# Exploring a minibinder's interface with a TerB family protein

The target was a tellurite resistance TerB family protein from Alphaproteobacteria.

Target sequence: MEVDQNTRSQGPGRLIASLFAGLRGRGVDNVIDVPTAVMIPIVAAMLADGRVEPEELLQIESVCASSPIYERNSSAENDYIISRAGKLIQDHGLDGACQRACQCLSPALRETAFVHAVRVIFSDGYVGQLEREVIDKMISWLEMDRERARMMVDVVSVMQHTAIA

Starting minibinder sequence: SSAELLREVIDFLRPQETEDEALRALLRRLMNSPDDFVRYVGRELIRIRARREGEEAVRRFIEEFGDPNSQ

All structures and binding effects here are model predictions, so experiments might show something different.

## Design 1: V41A and Q71S

Here's the takeaway for the binder replacements V41A and Q71S: predicted binding deteriorated relative to the starting design, our initial reference. Val41, in the binder's third helix, had rested against target Val155 and Met159, while the terminal Gln71 only grazed target Pro68 and Glu71. The variant could not be placed reliably on the target. Alanine probably left a gap in the hydrophobic packing, though the two replacements' effects could not be separated.

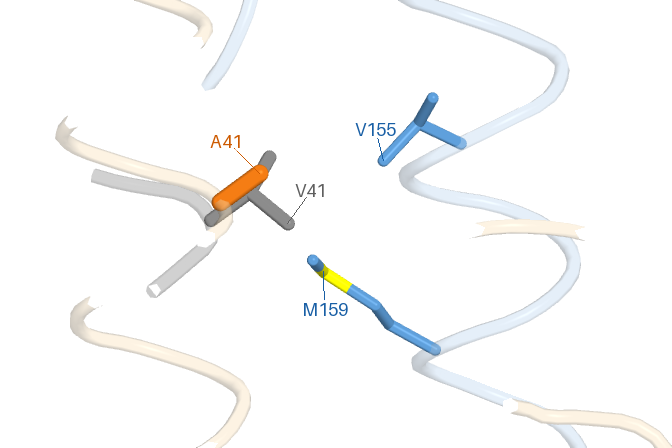
V41A beside target Val155 and Met159, with the old side chain in gray, the new one in orange and target residues in blue. Throughout, dashed lines are the polar contacts of just the one model drawn; only those that persist from model to model count as bonds in the text.

## Design 2: D36I and Y40D

For the D36I and Y40D variant, we'd expect weaker binding than the reference's. Binder Asp36 had no consistent partner, but Tyr40 had leaned on target Val115 and hydrogen-bonded to target Arg119. No dependable complex emerged afterward. A short, charged aspartate was plausibly a poor substitute for an aromatic ring covering a valine.

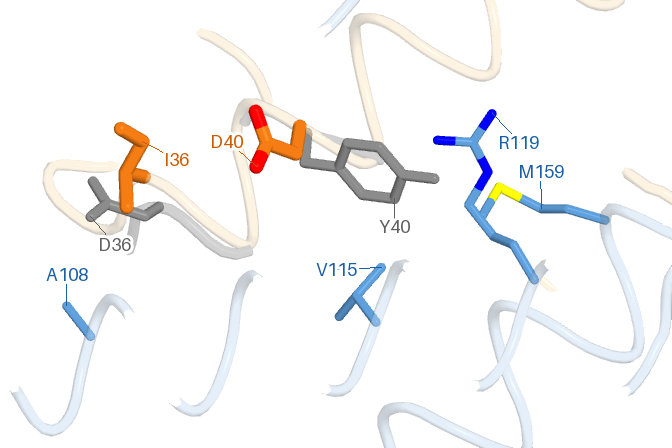
Y40D and D36I overlaid on the reference pose, near target Ala108, Val115, Arg119 and Met159.

## Design 3: V41I and L45A

Our model suggested that V41I with L45A hindered recognition of the target. Binder Val41 had fitted against target Val155 and Met159, with binder Leu45 just brushing that methionine; the new arrangement was uncertain. Isoleucine's extra carbon may have crowded a snug site, or trimming Leu45 may have loosened the binder's own packing.

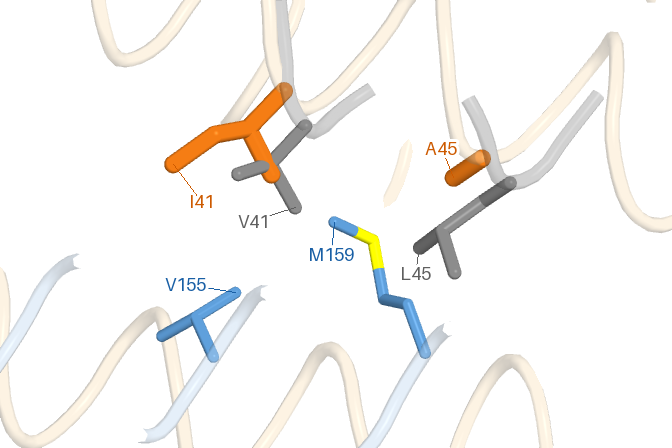
V41I and L45A superimposed on the reference pose, beside target Val155 and Met159.

## Design 4: L13S and V41A

The takeaway for L13S with V41A was a decline in predicted binding. Leu13, in the binder's first helix, had covered target Val158 and Met159, sharing the latter with binder Val41. The model found no convincing bound position for the variant. A small polar serine and a shortened neighbor likely offered too little nonpolar surface to this greasy patch.

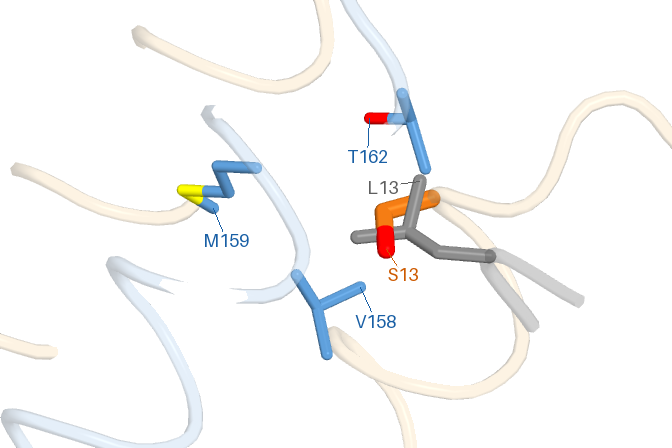
L13S with target Val158, Met159 and Thr162.

## Design 5: Y40R and R52K

With Y40R and R52K, binding was expected to be weaker than the reference's. Binder Tyr40 had engaged target Val115 and Arg119, whereas binder Arg52 scarcely reached target Thr162. The new contacts were unresolved, but arginine would remove the aromatic ring and might bring positive charge uncomfortably close to the target's Arg119.

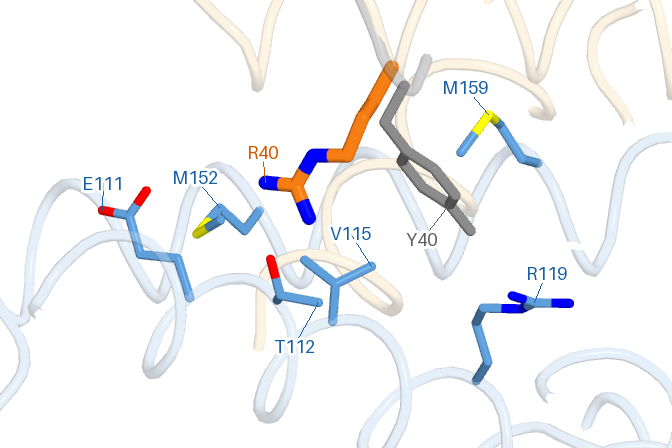
Y40R laid onto the reference pose, among target residues including Glu111, Val115 and Arg119.

## Design 6: L6Y and F37A

Modelling indicated that L6Y with F37A impaired recognition. Binder Leu6 had lain against target Met151 and Val155, and binder Phe37 had nestled among target Val115, Met152, Val155 and Val156. The variant had no trustworthy placement. Alanine would leave much of that hydrophobic pocket empty, a likely cost, although the bulkier Tyr6 could also have contributed.

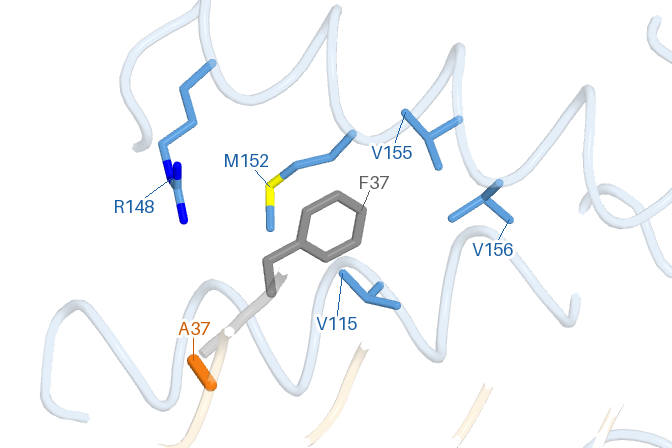
F37A overlaid on the reference pose, with target Val115, Arg148, Met152, Val155 and Val156.

## Design 7: V41A and I48L

Here's the result for V41A with I48L: computed binding deteriorated. Binder Val41 and Ile48 had both pressed on target Met159, and where their replacements sat was unclear. V41A had now accompanied a decline alongside three different replacements, making it a likelier culprit than the conservative change at position 48.

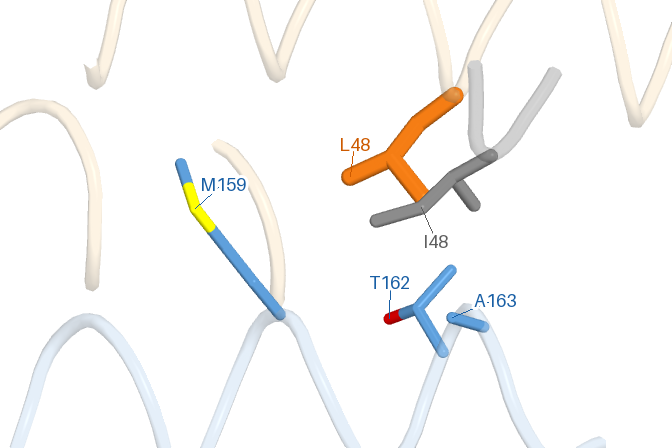
I48L near target Met159, Thr162 and Ala163.

## Design 8: L13W and F37I

We'd expect the L13W and F37I variant to bind more weakly than the reference. Binder Leu13 had met target Val158 and Met159, while binder Phe37 filled the pocket around target Met152. Both positions stayed hydrophobic, yet the model could not settle on a complex. Shape probably mattered too: tryptophan is much larger than leucine, and isoleucine lacks phenylalanine's reach and flat face.

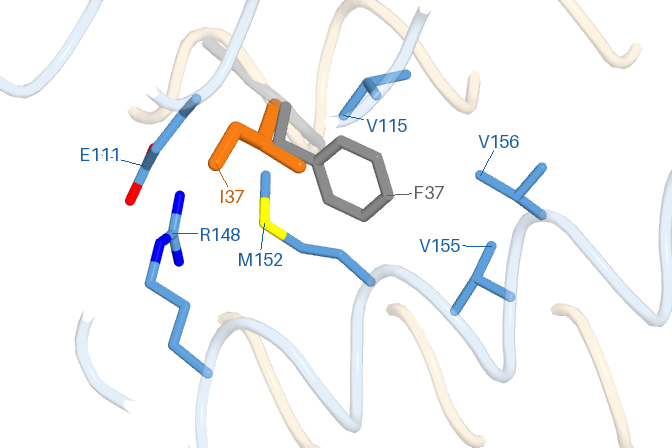
F37I superimposed on the reference pose, among target residues including Val115, Met152, Val155 and Val156.

## Design 9: A3R and L45F

Our model suggested that A3R with L45F hampered recognition. Binder Ala3 and Leu45 had only skimmed target Met151 and Met159, respectively, and the variant's position was uncertain. Such light contacts did not explain the decline, though larger side chains might have been hard to accommodate at the interface's edge.

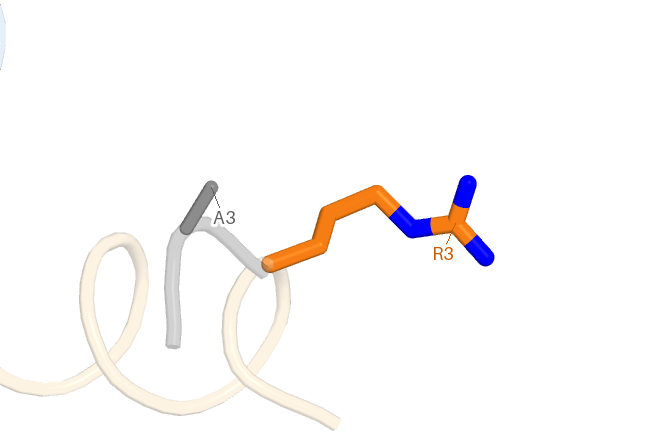
A3R laid onto the reference pose, with no target residue close enough to draw.

## Design 10: E19D and Q71S

Here's the takeaway for E19D with Q71S: predicted binding improved greatly, and this design became the reference. Binder loop position 19 made no lasting target contact as either glutamate or aspartate. At the binder's tail, Ser71 settled against target Pro68, where glutamine had only brushed target Pro68 and Glu71.

That small shift hardly explained so large a gain. Aspartate keeps the negative charge on a shorter side chain and may have suited the loop's shape, but neither replacement could be credited alone. Q71S had also appeared in design 1, where any benefit was evidently not enough to offset V41A.

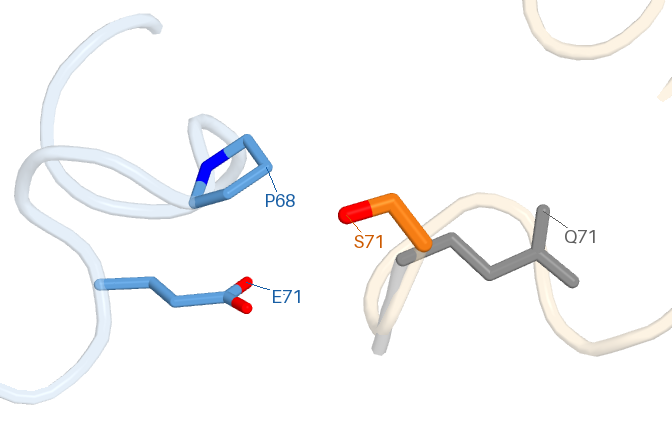
Q71S beside target Pro68 and Glu71.

## Design 11: V41M and N69K

For V41M with N69K, we'd expect far weaker binding than the new reference's. Binder Val41 had sat against target Val155 and Met159, while binder Asn69 lightly touched target Ser66 and Glu71. No reliable bound structure resulted. Alanine, isoleucine and methionine at position 41 had all accompanied losses, suggesting a site sized for valine, although none was tested alone.

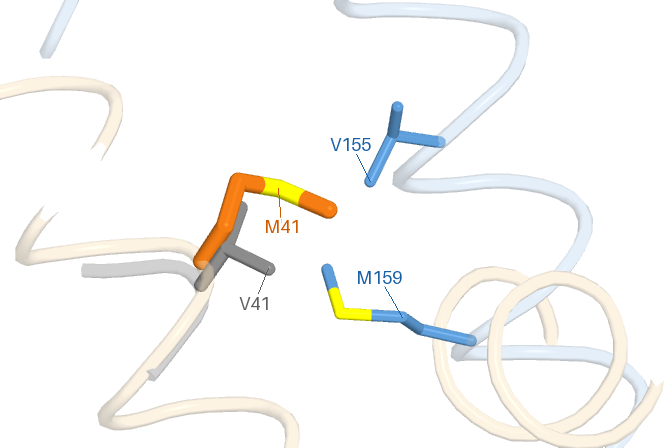
V41M overlaid on the reference pose, next to target Val155 and Met159.

## Design 12: D35Y and R47Q

According to the model, D35Y with R47Q severely hindered recognition. Binder Asp35, in a loop, had formed a salt bridge with target Arg148 despite lying near the like-charged target Glu111. Binder Arg47 had only grazed target Ser66. The variant's contacts could not be established, but neutral tyrosine cannot make a salt bridge, and that loss may have outweighed any relief from repulsion.

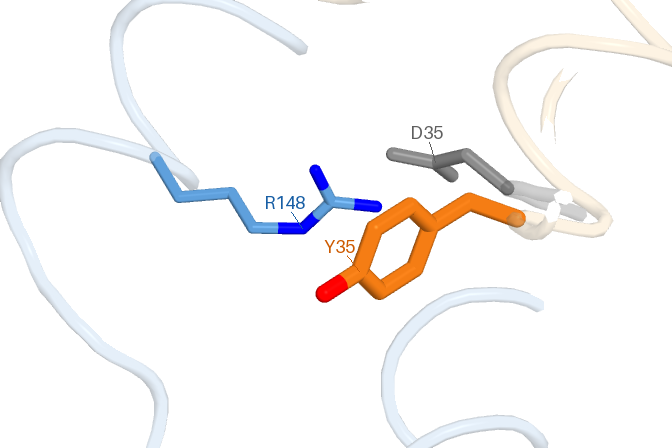
D35Y superimposed on the reference pose, beside target Arg148.

## Design 13: E17Q and D36N

The takeaway for E17Q with D36N was an improvement in predicted binding, so both joined the reference. Binder loop position 17 had no steady target partner before or after, and Asn36 brushed target Ala108 just as aspartate had. The contacts therefore offered no explanation. Each replacement turned an acid into a similarly sized neutral amide, which may have eased repulsion within the binder or with acidic target residues such as Glu111.

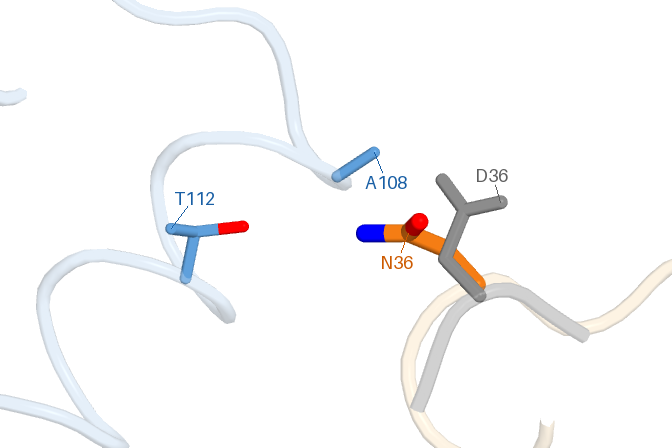
D36N near target Ala108 and Thr112.

## Design 14: L6I and Y40K

The L6I and Y40K variant was expected to bind far more weakly than the updated reference. There, binder Leu6 contacted target Met151 and Val155, and binder Tyr40 covered target Val115 without its earlier hydrogen bond. The variant could not be positioned with confidence. Like aspartate and arginine before it, lysine traded the ring at position 40 for a charge, probably sacrificing useful packing. Isoleucine's different branching may have added to the cost.

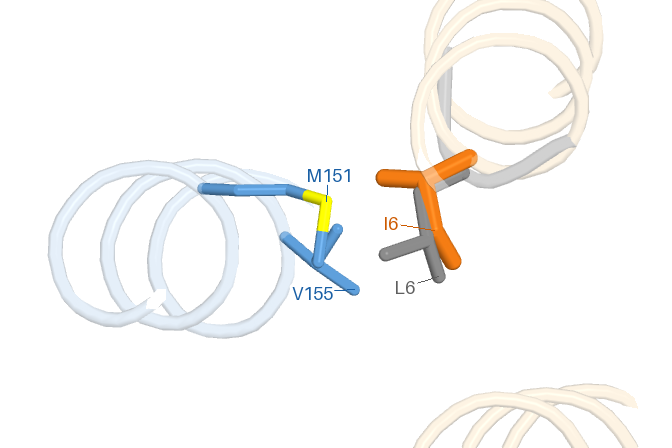
L6I with target Met151 and Val155.

## Design 15: L6F and I48V

Our model suggested that L6F with I48V greatly impaired recognition. Binder Phe6 kept leucine's partners, target Met151 and Val155. Binder Val48, however, only skimmed target Met159 and Thr162, whereas isoleucine had packed against the methionine. Lost reach was a plausible cause, though the ring at position 6 might also have fitted less well while touching the same residues.

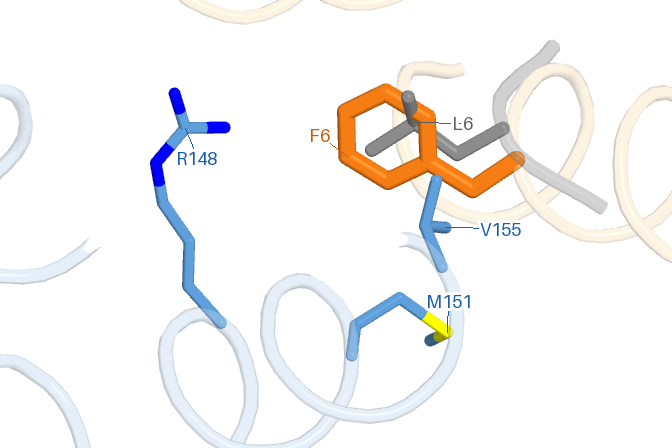
L6F near target Arg148, Met151 and Val155.

## Design 16: P15A and N32A

Here's the result for P15A with N32A: computed binding improved, and both replacements were carried into the reference. Neither binder position contacted the target consistently, before or after. Pro15 lay in the first helix and Asn32 in the second. Alanine favors helices, whereas proline interrupts their backbone hydrogen bonding and asparagine is a weak helix former, so the pair may have steadied the scaffold behind the interface.

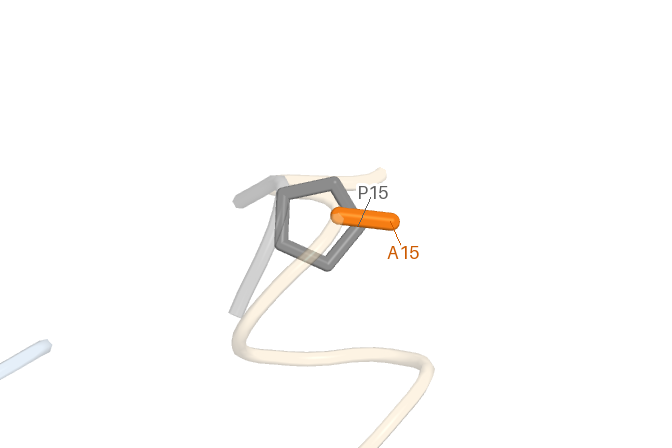
P15A, with no target residue near enough to be shown.

## Design 17: I48L and S71Q

For I48L with S71Q, we'd expect binding about on par with the reference's, and neither was kept. Binder Leu48 preserved isoleucine's packing against target Met159. Binder Ser71 had no stable target contact in this reference, and restoring glutamine brought only glancing contact with target Pro68 and Glu71. Unless opposing effects cancelled, leucine was acceptable at position 48 and serine was dispensable at 71, hinting that E19D had mattered in design 10.

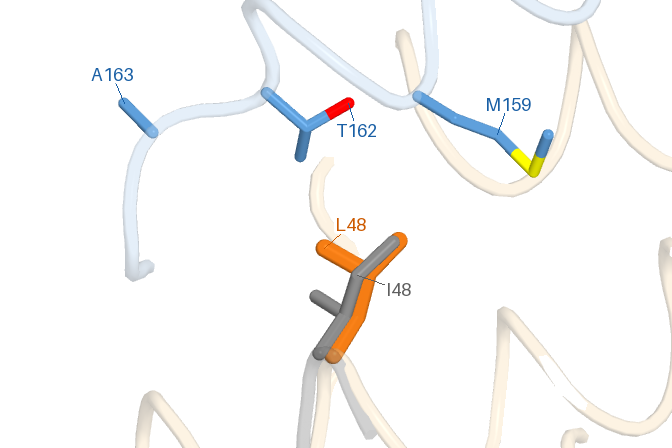
I48L alongside target Met159, Thr162 and Ala163.

## Design 18: L6Y and R51W

Modelling indicated that L6Y with R51W sharply hindered recognition. Binder Tyr6 still met target Met151 and Val155, and binder Trp51 hydrogen-bonded to the backbone of target Ala163, which arginine had hardly reached. Elsewhere, binder Arg14 lost its packing against target Val158. The bulky replacements may have shifted how the first helix sat, at a cost the new hydrogen bond could not repay.

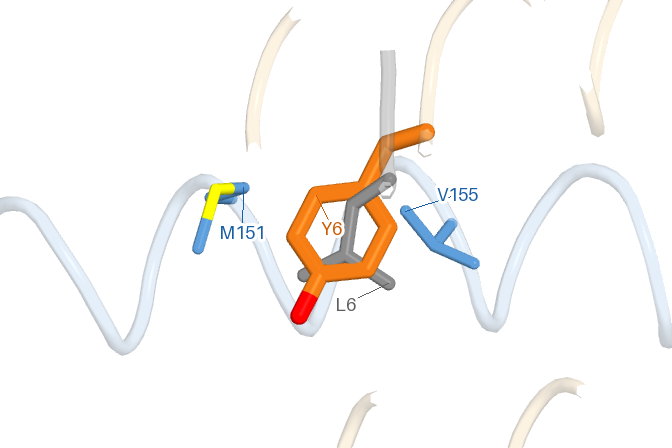
L6Y beside target Met151 and Val155.

## Design 19: L6V and F37V

Here's the takeaway for L6V with F37V: predicted binding deteriorated. Binder Val6 retained contact with target Met151 and Val155. Binder Val37 still reached target Val115 and Met152 but lost phenylalanine's contacts with target Val155 and Val156. Binder Tyr40 gained packing against target Met159, apparently too little to compensate. As with alanine and isoleucine at position 37, an underfilled pocket was a reasonable explanation.

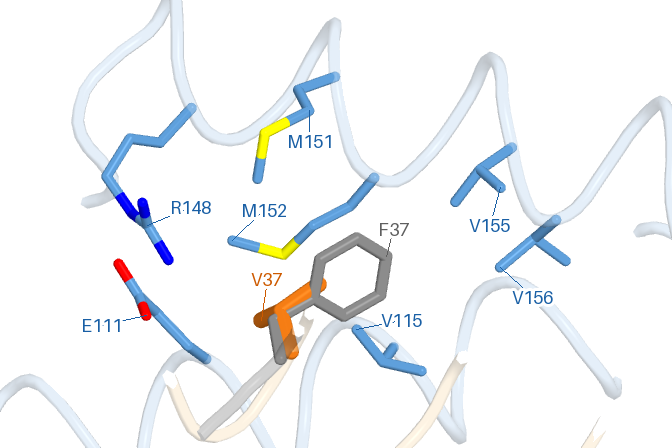
F37V among target residues including Val115, Met152, Val155 and Val156.

## The best design and what this target wants

Design 16 was the best overall, with far better predicted binding than the start. It carried P15A, E17Q, E19D, N32A, D36N and Q71S.

Final sequence: SSAELLREVIDFLRAQQTDDEALRALLRRLMASPDNFVRYVGRELIRIRARREGEEAVRRFIEEFGDPNSS

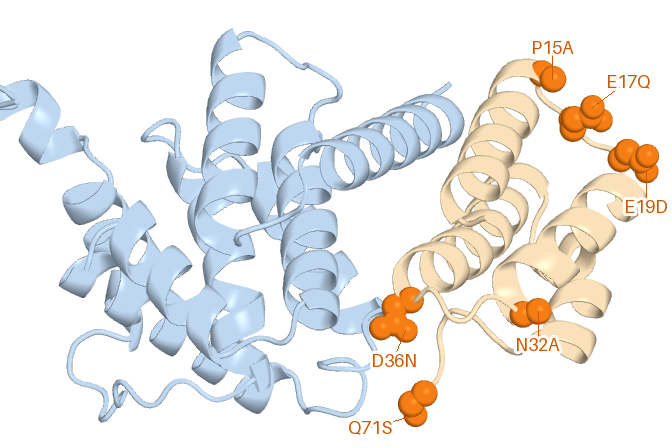
The whole final complex, with the target in pale blue, the binder in pale orange and side chains that differ from the start as orange spheres.

The predictions favored a closely fitted hydrophobic face against the target's helical stretch from Met151 to Thr162. On the binder's first helix, that meant Leu6, Ile10 and Leu13, supported by Arg14 against target Val158. On its third helix, it meant aromatic Phe37 in the valine and methionine pocket, Tyr40 over target Val115, and compact Val41 against target Val155 and Met159. Binder Glu44 and an isoleucine or leucine at position 48 also covered that methionine, while binder Asp35 supplied a negative charge for target Arg148.

The predictions argued against shrinking binder Phe37, resizing Val41, charging position 40, shortening Ile48, removing the Asp35 salt bridge or exchanging the leucines at positions 6 and 13. Because replacements came in pairs, each of these lessons remains an inference. The favored designs left the central contacts intact and made modest changes around them: shorter loop side chains, neutral amides in place of peripheral acids, and alanines within helices.